Substitutions in a minibinder against fungal sorting nexin-3

The target is fungal sorting nexin-3, or a domain of it: MYTDYEVMCKTNIPAFKLRHSIVRRRYSDFEAFRDILERESTRVNIPSLPGKVFTNRFSDEVIESRREGLERFVTIVAGHPLLQTGSKVLCAFLQDPAWDKSQWL

The starting design is an 82-residue minibinder: NSEDEDLLEAAKKSPHGLYIDLTKHAIKNQATFIRNFLLEKRKEGGGGEPVMSDEDKRILAALIRNLIEMIKQQEEEEAAQQ

Predicted structure:
Amino acid sequence: MYTDYEVMCKTNIPAFKLRHSIVRRRYSDFEAFRDILERESTRVNIPSLPGKVFTNRFSDEVIESRREGLERFVTIVAGHPLLQTGSKVLCAFLQDPAWDKSQWL
Amino acid sequence: NSEDEDLLEAAKKSPHGLYIDLTKHAIKNQATFIRNFLLEKRKEGGGGEPVMSDEDKRILAALIRNLIEMIKQQEEEEAAQQ
């Protein structure tokens, strides 16, 4: 059983086709997305994801901390001007409901 | 507006909802980034004219186009709300 995150995005950035979008992503999708960004982006330091949770993963504090960390990660990378203009994967990850990590590996 | 409130309300009700609002300060952040990009290229040239490769020129052009389009979109939104 995998946790799906709903990624809700509001944007005025031209590279993003939709001004509002909602997609569902798993933690492993964020891992793949980060790896792809890091491979493609030689001028940008890509931040770390929140760590995987092995213990006490059902507590409200751990769930919220992980959600907040993922939200911060996406906010940083989606807001970065070089990624907005140079990253092929960024818009697809945020807005394409058919996005699949196997298409990019 | 009501779409923003709906999205915020949904995010507050979901322990797995991420709400990403890229509209706040976007124009200022983009303009600041362009300025710093040019300052870095001037430093590489010894403080005179910016020294820019062909790739640097393509990046700058893309950043400027992105900024102009953001400004146009903001002006269209402000006009629609009047």
């Amino acid at each position: 059983m995998y946790t799906d995150y709903e990624v809700m995005c509001k944007t005025n950035i031209p590279a993003f086709k939709l001004r509002h979008s909602i997609v569902r992503r798993r933690y492993s999708d964020f891992e793949a997305f980060r790896d792809i960004l890091e491979r493609e982006s030689t001028r940008v330091n890509i931040p770390s994801l929140p760590g995987k949770v092995f213990t006490n993963r059902f507590s409200d504090e751990v769930i919220e901390s992980r959600r907040e960390g993922l939200e911060r990660f996406v906010t940083i990378v989606a807001g970065h001007p070089l990624l907005q203009t140079g990253s092929k994967v960024l818009c697809a990850f945020l807005q394409d409901p058919a996005w699949d990590k196997s298409q990019w590996l | 507006n009501s779409e923003d409130e709906d999205l915020l309300e949904a995010a507050k009700k979901s322990p797995h909802g991420l709400y990403i609002d890229l509209t706040k300060h976007a124009i200022k952040n983009q303009a600041t980034f362009i300025r710093n990009f040019l300052l870095e290229k001037r430093k590489e040239g010894g403080g005179g004219e910016p020294v820019m490769s062909d790739e640097d020129k393509r990046i700058l052009a893309a950043l400027i186009r992105n900024l102009i389009e953001m400004i146009k979109q903001q002006e269209e939104e402000e006009a629609a709300q009047q």

The binder's single strand pairs with the target backbone at E6, M8 and K10, placing binder L18 and I20 between that target strand and a helix. Nearby, binder helices 2 and 3 cover target P14, P81, L82 and T85, while binder E55 and D56 form salt bridges with target R43. All structures and binding effects here are computed rather than measured, so they may be mistaken.

The first variant combines D4→E, I20→Y and D56→E, and it underperforms the start in silico. The tyrosine keeps the strand's backbone hydrogen bonds but leaves target E71 and reaches target A78 and L94, perhaps because the ring needs more room. Binder E56 retains the salt bridge and position 4 stays peripheral. The start remains the running best.

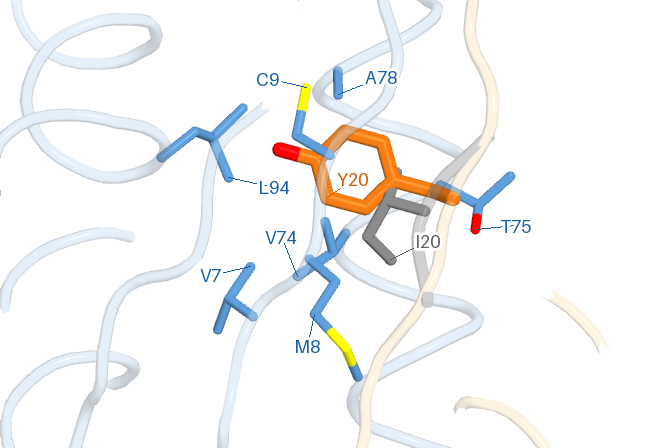
I20→Y near target C9, V74, A78 and L94, with the old side chain gray, the new one orange and target residues blue. Only one of the repeated predictions is pictured each time, with dashes for its possible hydrogen bonds; a bond that most other predictions lack is treated as absent in the text.

With E3→D, L7→E and H16→L, predicted binding is about the same, so none is kept. Binder L16 adds contacts with target I63 and R67 and a backbone hydrogen bond to target D4, without net benefit in this combination. Neither new acidic residue engages the target steadily.

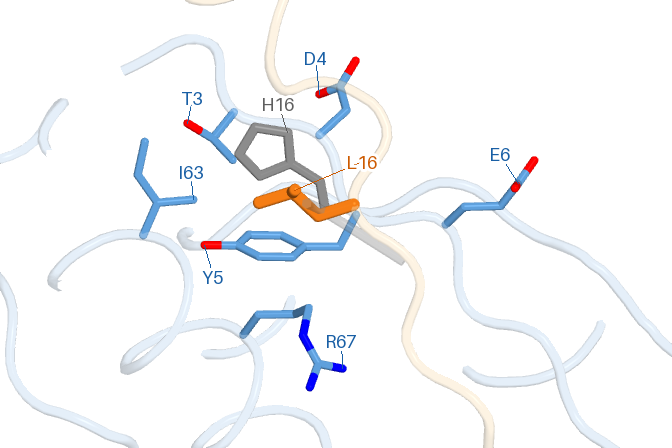
H16→L beside target D4, Y5, I63 and R67.

Q30→M is predicted to stabilize the complex and becomes the running best. Both side chains rest on target P81 from helix 2, but nonpolar methionine plausibly suits the proline ring better than an amide does. Binder Y19 also gains contact with target M8, and binder N66 a hydrogen bond to target T85.

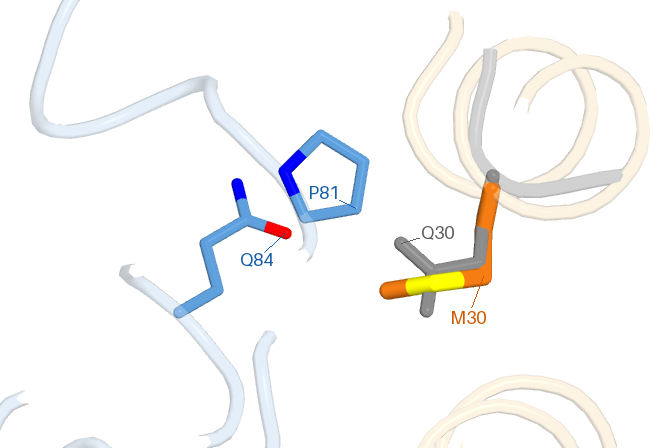
Q30→M beside target P81 and Q84.

Together, D4→E, F33→N and E55→L make predicted binding far weaker, and no reliable bound arrangement emerges. Binder F33 had covered target H80, P81 and L82, and binder E55 had paired with target R43. Losing the aromatic surface, the charge or both could be responsible.

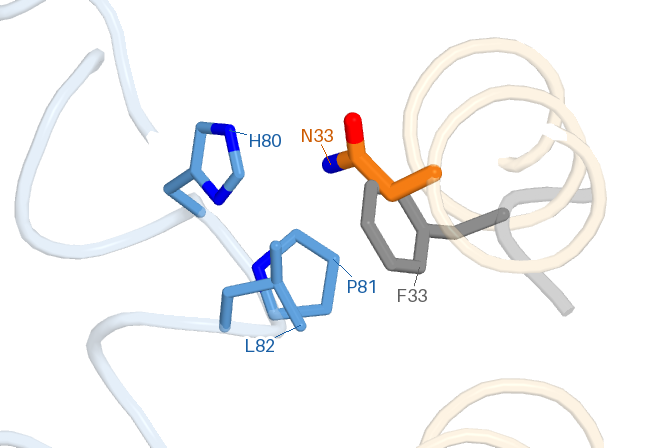
F33→N with target H80, P81 and L82.

I20→V performs on a par with the running best in silico and is not adopted. Valine preserves the strand pairing and contact with target V74 while giving up target C9, E71 and T75, which suggests that isoleucine's extra reach matters little.

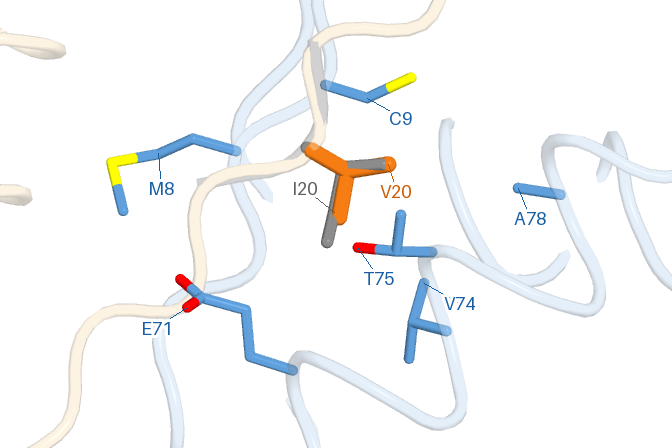
I20→V among target C9, E71, V74 and T75.

Predicted binding weakens with L18→H. Histidine keeps the backbone bonds but no longer reaches target F30, and binder Y19 and I20 lose their interactions with target E71. A polar ring is probably a poor match for a pocket lined by target V7, F30 and L70.

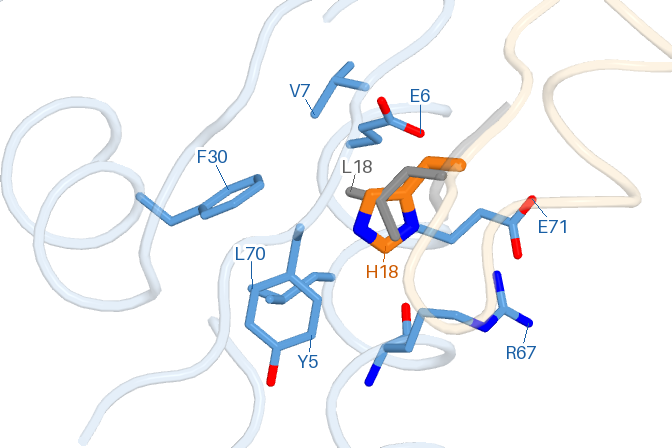
L18→H among target V7, F30, L70 and E71.

The variant carrying H16→R, Y19→H and T23→V leaves predicted binding essentially unchanged and is set aside. Arginine gives up packing against target T3 and Y5 but holds the backbone bond to target E6. Binder positions 19 and 23 keep their partners, so all three sites appear fairly tolerant.

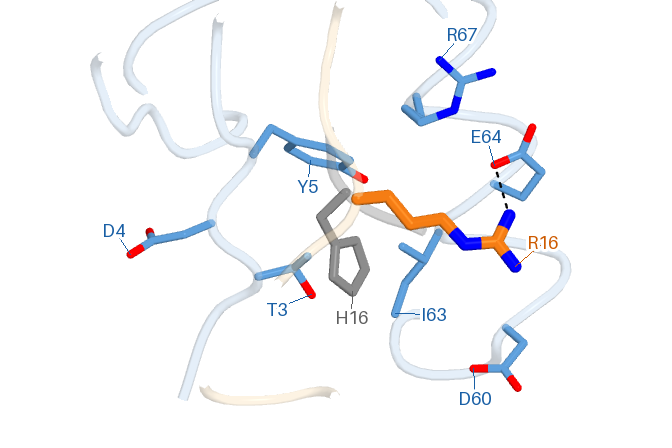
H16→R near target T3, Y5, I63 and R67.

F33→L is predicted to destabilize the complex severely, and the binder can no longer be placed with confidence. Leucine is still hydrophobic, so the patch at target H80, P81 and L82 seems to need the size or flat face of phenylalanine. Aromatic rings often stack well against proline.

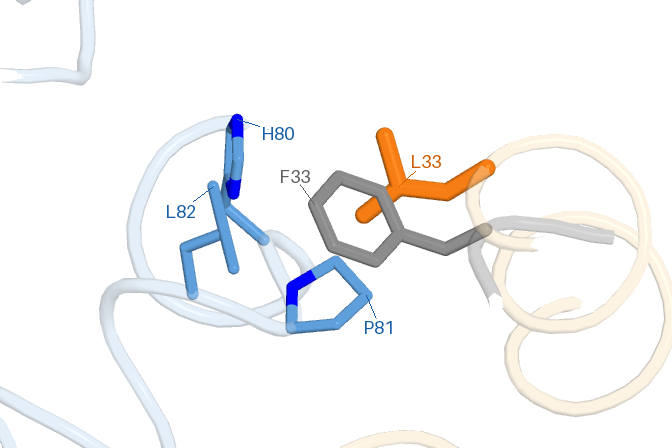
F33→L with target H80, P81 and L82.

On its own, I20→Y underperforms by a wide margin in silico. Tyrosine hydrogen-bonds to the backbone of target T75 and touches target A78, but abandons target C9, E71 and V74. The new bond apparently cannot compensate for a ring too bulky to sit where isoleucine and valine do.

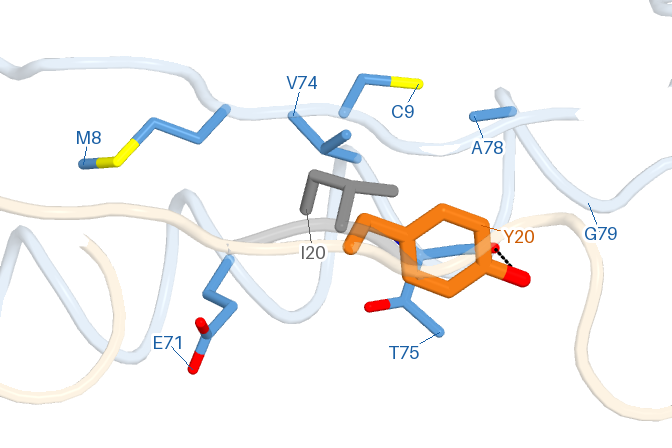
I20→Y near target V74, T75 and A78.

D21→S gives weaker predicted binding. Either side chain only grazes target K10, so direct contacts explain little, although aspartate may offer longer-range attraction to the lysine. On either side, binder Y19 loses target M8 and binder L22 loses target C9, hinting at a shifted strand.

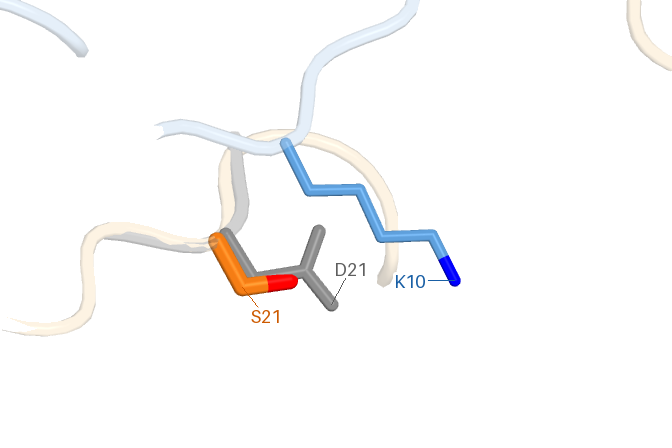
D21→S beside target K10.

E69→L is neutral in silico, and glutamate stays. Both residues lie against target P14 from helix 3, so a more hydrophobic side chain seems to add nothing here. A hydrogen bond also appears between binder D4 and target H20.

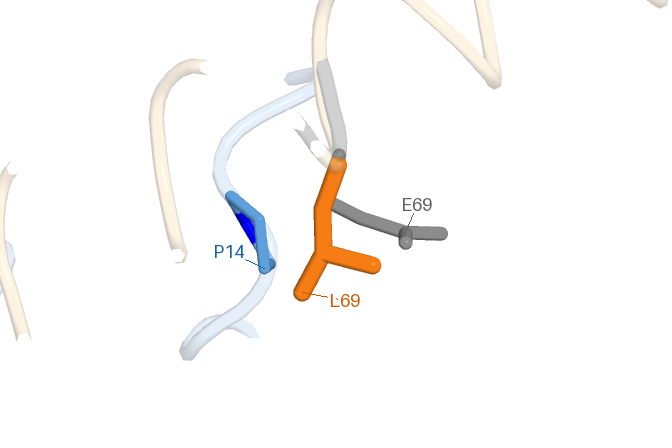
E69→L beside target P14.

Combining S14→Y, F33→W and Q73→R is predicted to destabilize the complex. Tryptophan covers the same target residues as phenylalanine, and binder Y14 finds no lasting partner. Binder R73 reaches target P14 but brings its positive charge close to target R19. Repulsion is a plausible cause, though the larger ring at position 33 cannot be excluded.

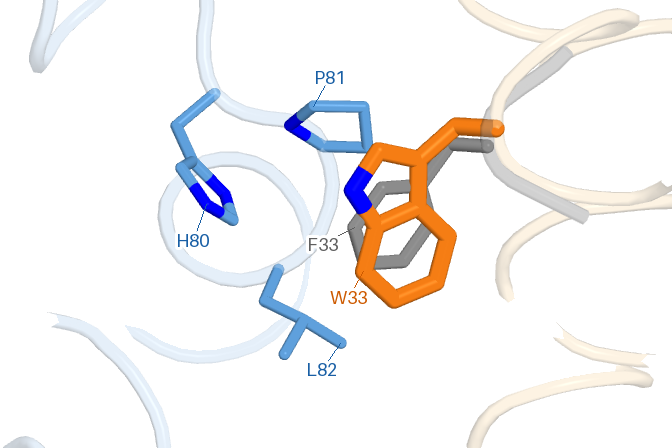
F33→W with target H80, P81 and L82.

After L18→I, predicted binding holds about level, and leucine is retained. Isoleucine loses target F30 and R67 but still meets target V7 and L70. Since histidine also lost target F30, its penalty more likely reflects polarity or shape than that missing contact.

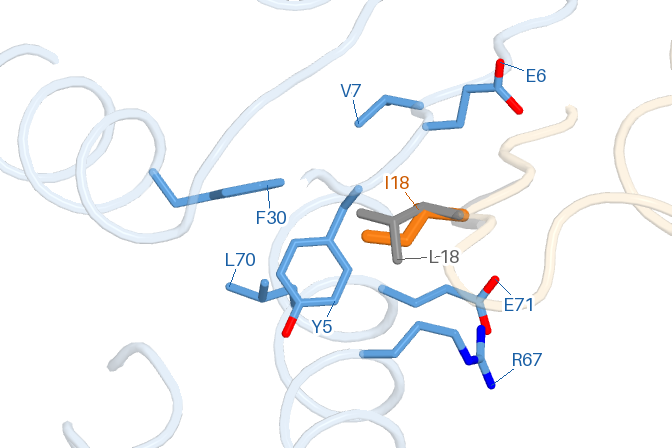
L18→I among target V7, F30, R67 and L70.

The variant with L8→E, A26→S and K28→E outperforms the running best in silico, and all three substitutions carry forward. Where alanine only brushed target N12, serine's hydroxyl makes a hydrogen bond. That is the visible gain, but the glutamates, which have no steady target contact, could contribute through overall charge or helix stability.

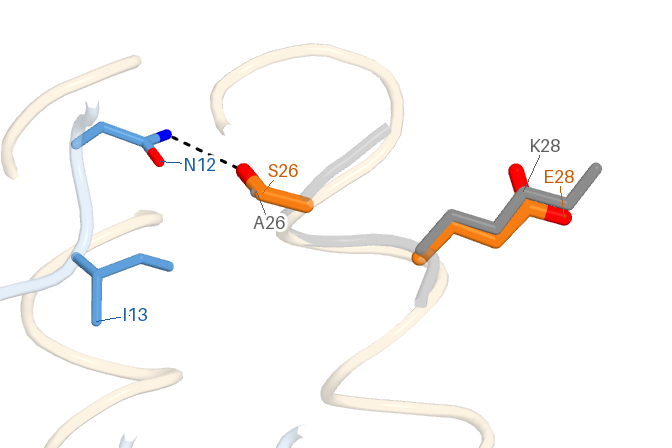
A26→S and K28→E, shown with target N12 and I13.

On this new background, I20→V again makes no appreciable difference to predicted binding, and isoleucine stays. Both residues pair with the target strand and touch target V74, consistent with a compact branched side chain being enough.

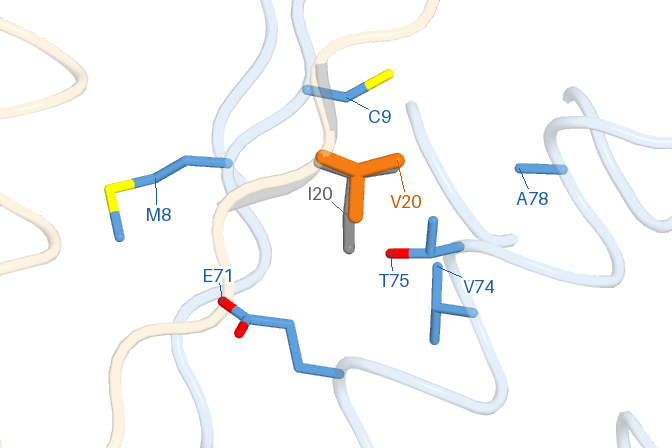
I20→V near target M8, C9 and V74.

S26→T underperforms in silico. The hydrogen bond to target N12 survives, and binder L18 and L22 even gain packing, so the contacts do not explain the drop. Threonine's branching may be less comfortable at this point in helix 2.

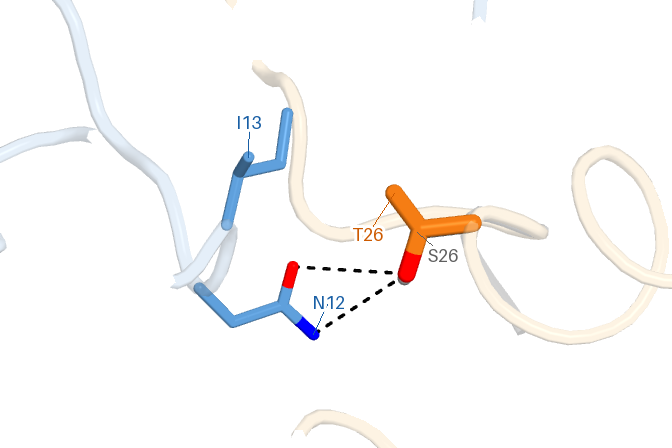
S26→T beside target N12 and I13.

Predicted binding is stronger with N66→T, which joins the running best. Asparagine touched target P14 and hydrogen-bonded to target T85, whereas threonine packs against both without that bond. Its methyl group may fit this partly nonpolar surface better than the amide does.

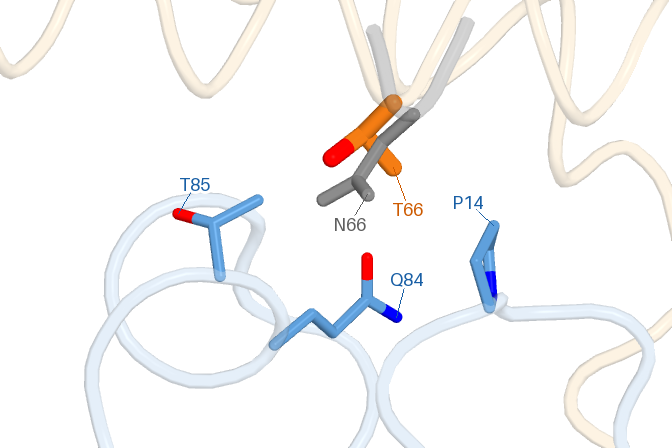
N66→T with target P14, Q84 and T85.

L7→F, S26→G and E55→I together weaken predicted binding. Phenylalanine spreads from target I22 onto neighbouring strand residues, including target M8 and H20, and helix 1 gains salt bridges. However, glycine loses the hydrogen bond to target N12 and may loosen helix 2, while isoleucine forfeits a salt bridge to target R43. Those losses may outweigh the added contacts.

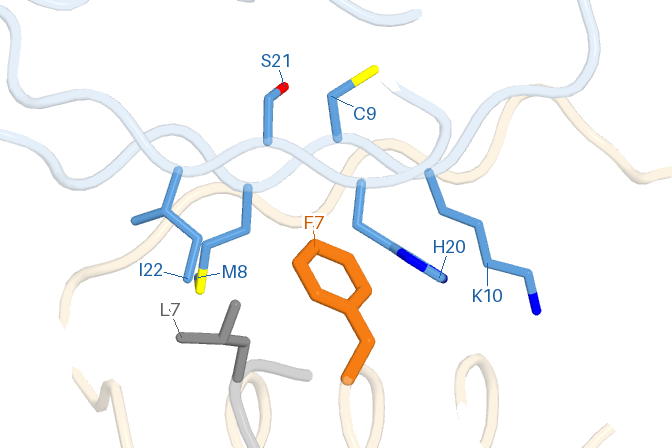
L7→F near target M8, K10, H20 and I22, with the old binder laid onto the new pose.

The combination of D4→Q, L18→F and D21→Y is predicted to destabilize the complex. Binder F18 trades target R67 for target V74, and its strand neighbours lose target E71, as they did with histidine. Glutamine drops the hydrogen bond to target H20, and binder Y21 hardly meets target K10. Crowding at position 18 and the loss of either aspartate are all possible causes.

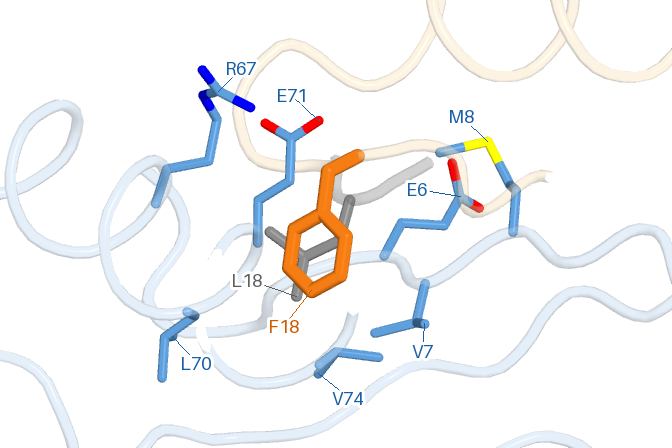
L18→F among target V7, R67, L70, E71 and V74.

The best design overall carries L8→E, A26→S, K28→E, Q30→M and N66→T. It far outperforms the start in silico and has a confidently predicted interface.

Its sequence is: NSEDEDLEEAAKKSPHGLYIDLTKHSIENMATFIRNFLLEKRKEGGGGEPVMSDEDKRILAALIRTLIEMIKQQEEEEAAQQ

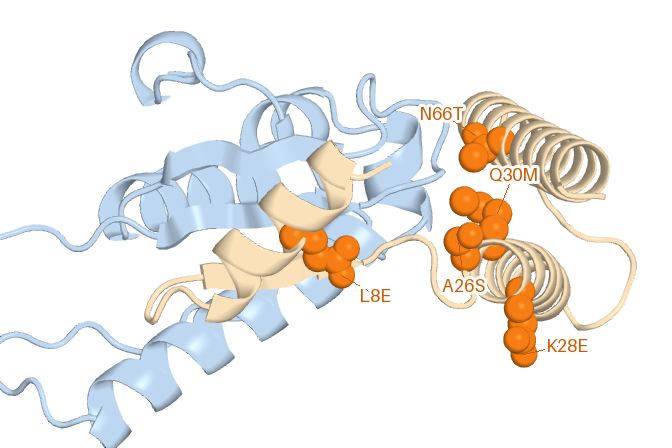
The final complex, with the target pale blue, the binder pale orange and side chains that differ from the start as orange spheres.

For this target, the predictions favor a binder strand paired with target E6, M8 and K10 and carrying moderately sized aliphatic side chains: leucine or isoleucine at 18, and isoleucine or valine at 20. Aspartate is preferred over serine at 21. From the binder's helices, they favor F33 and M30 over the target P81 patch, a small hydrogen-bonding serine at 26 facing target N12, and threonine at 66 against target P14 and T85. Acidic residues facing target R43 look worth keeping, although their contribution is never isolated. Binder positions 16, 19, 23 and 69 appear more forgiving.

The predictions argue most strongly against removing the aromatic ring at binder position 33 or putting tyrosine at 20. They also disfavor histidine at 18 and threonine at 26 and, less certainly, phenylalanine at 18 or a positive charge beside target R19.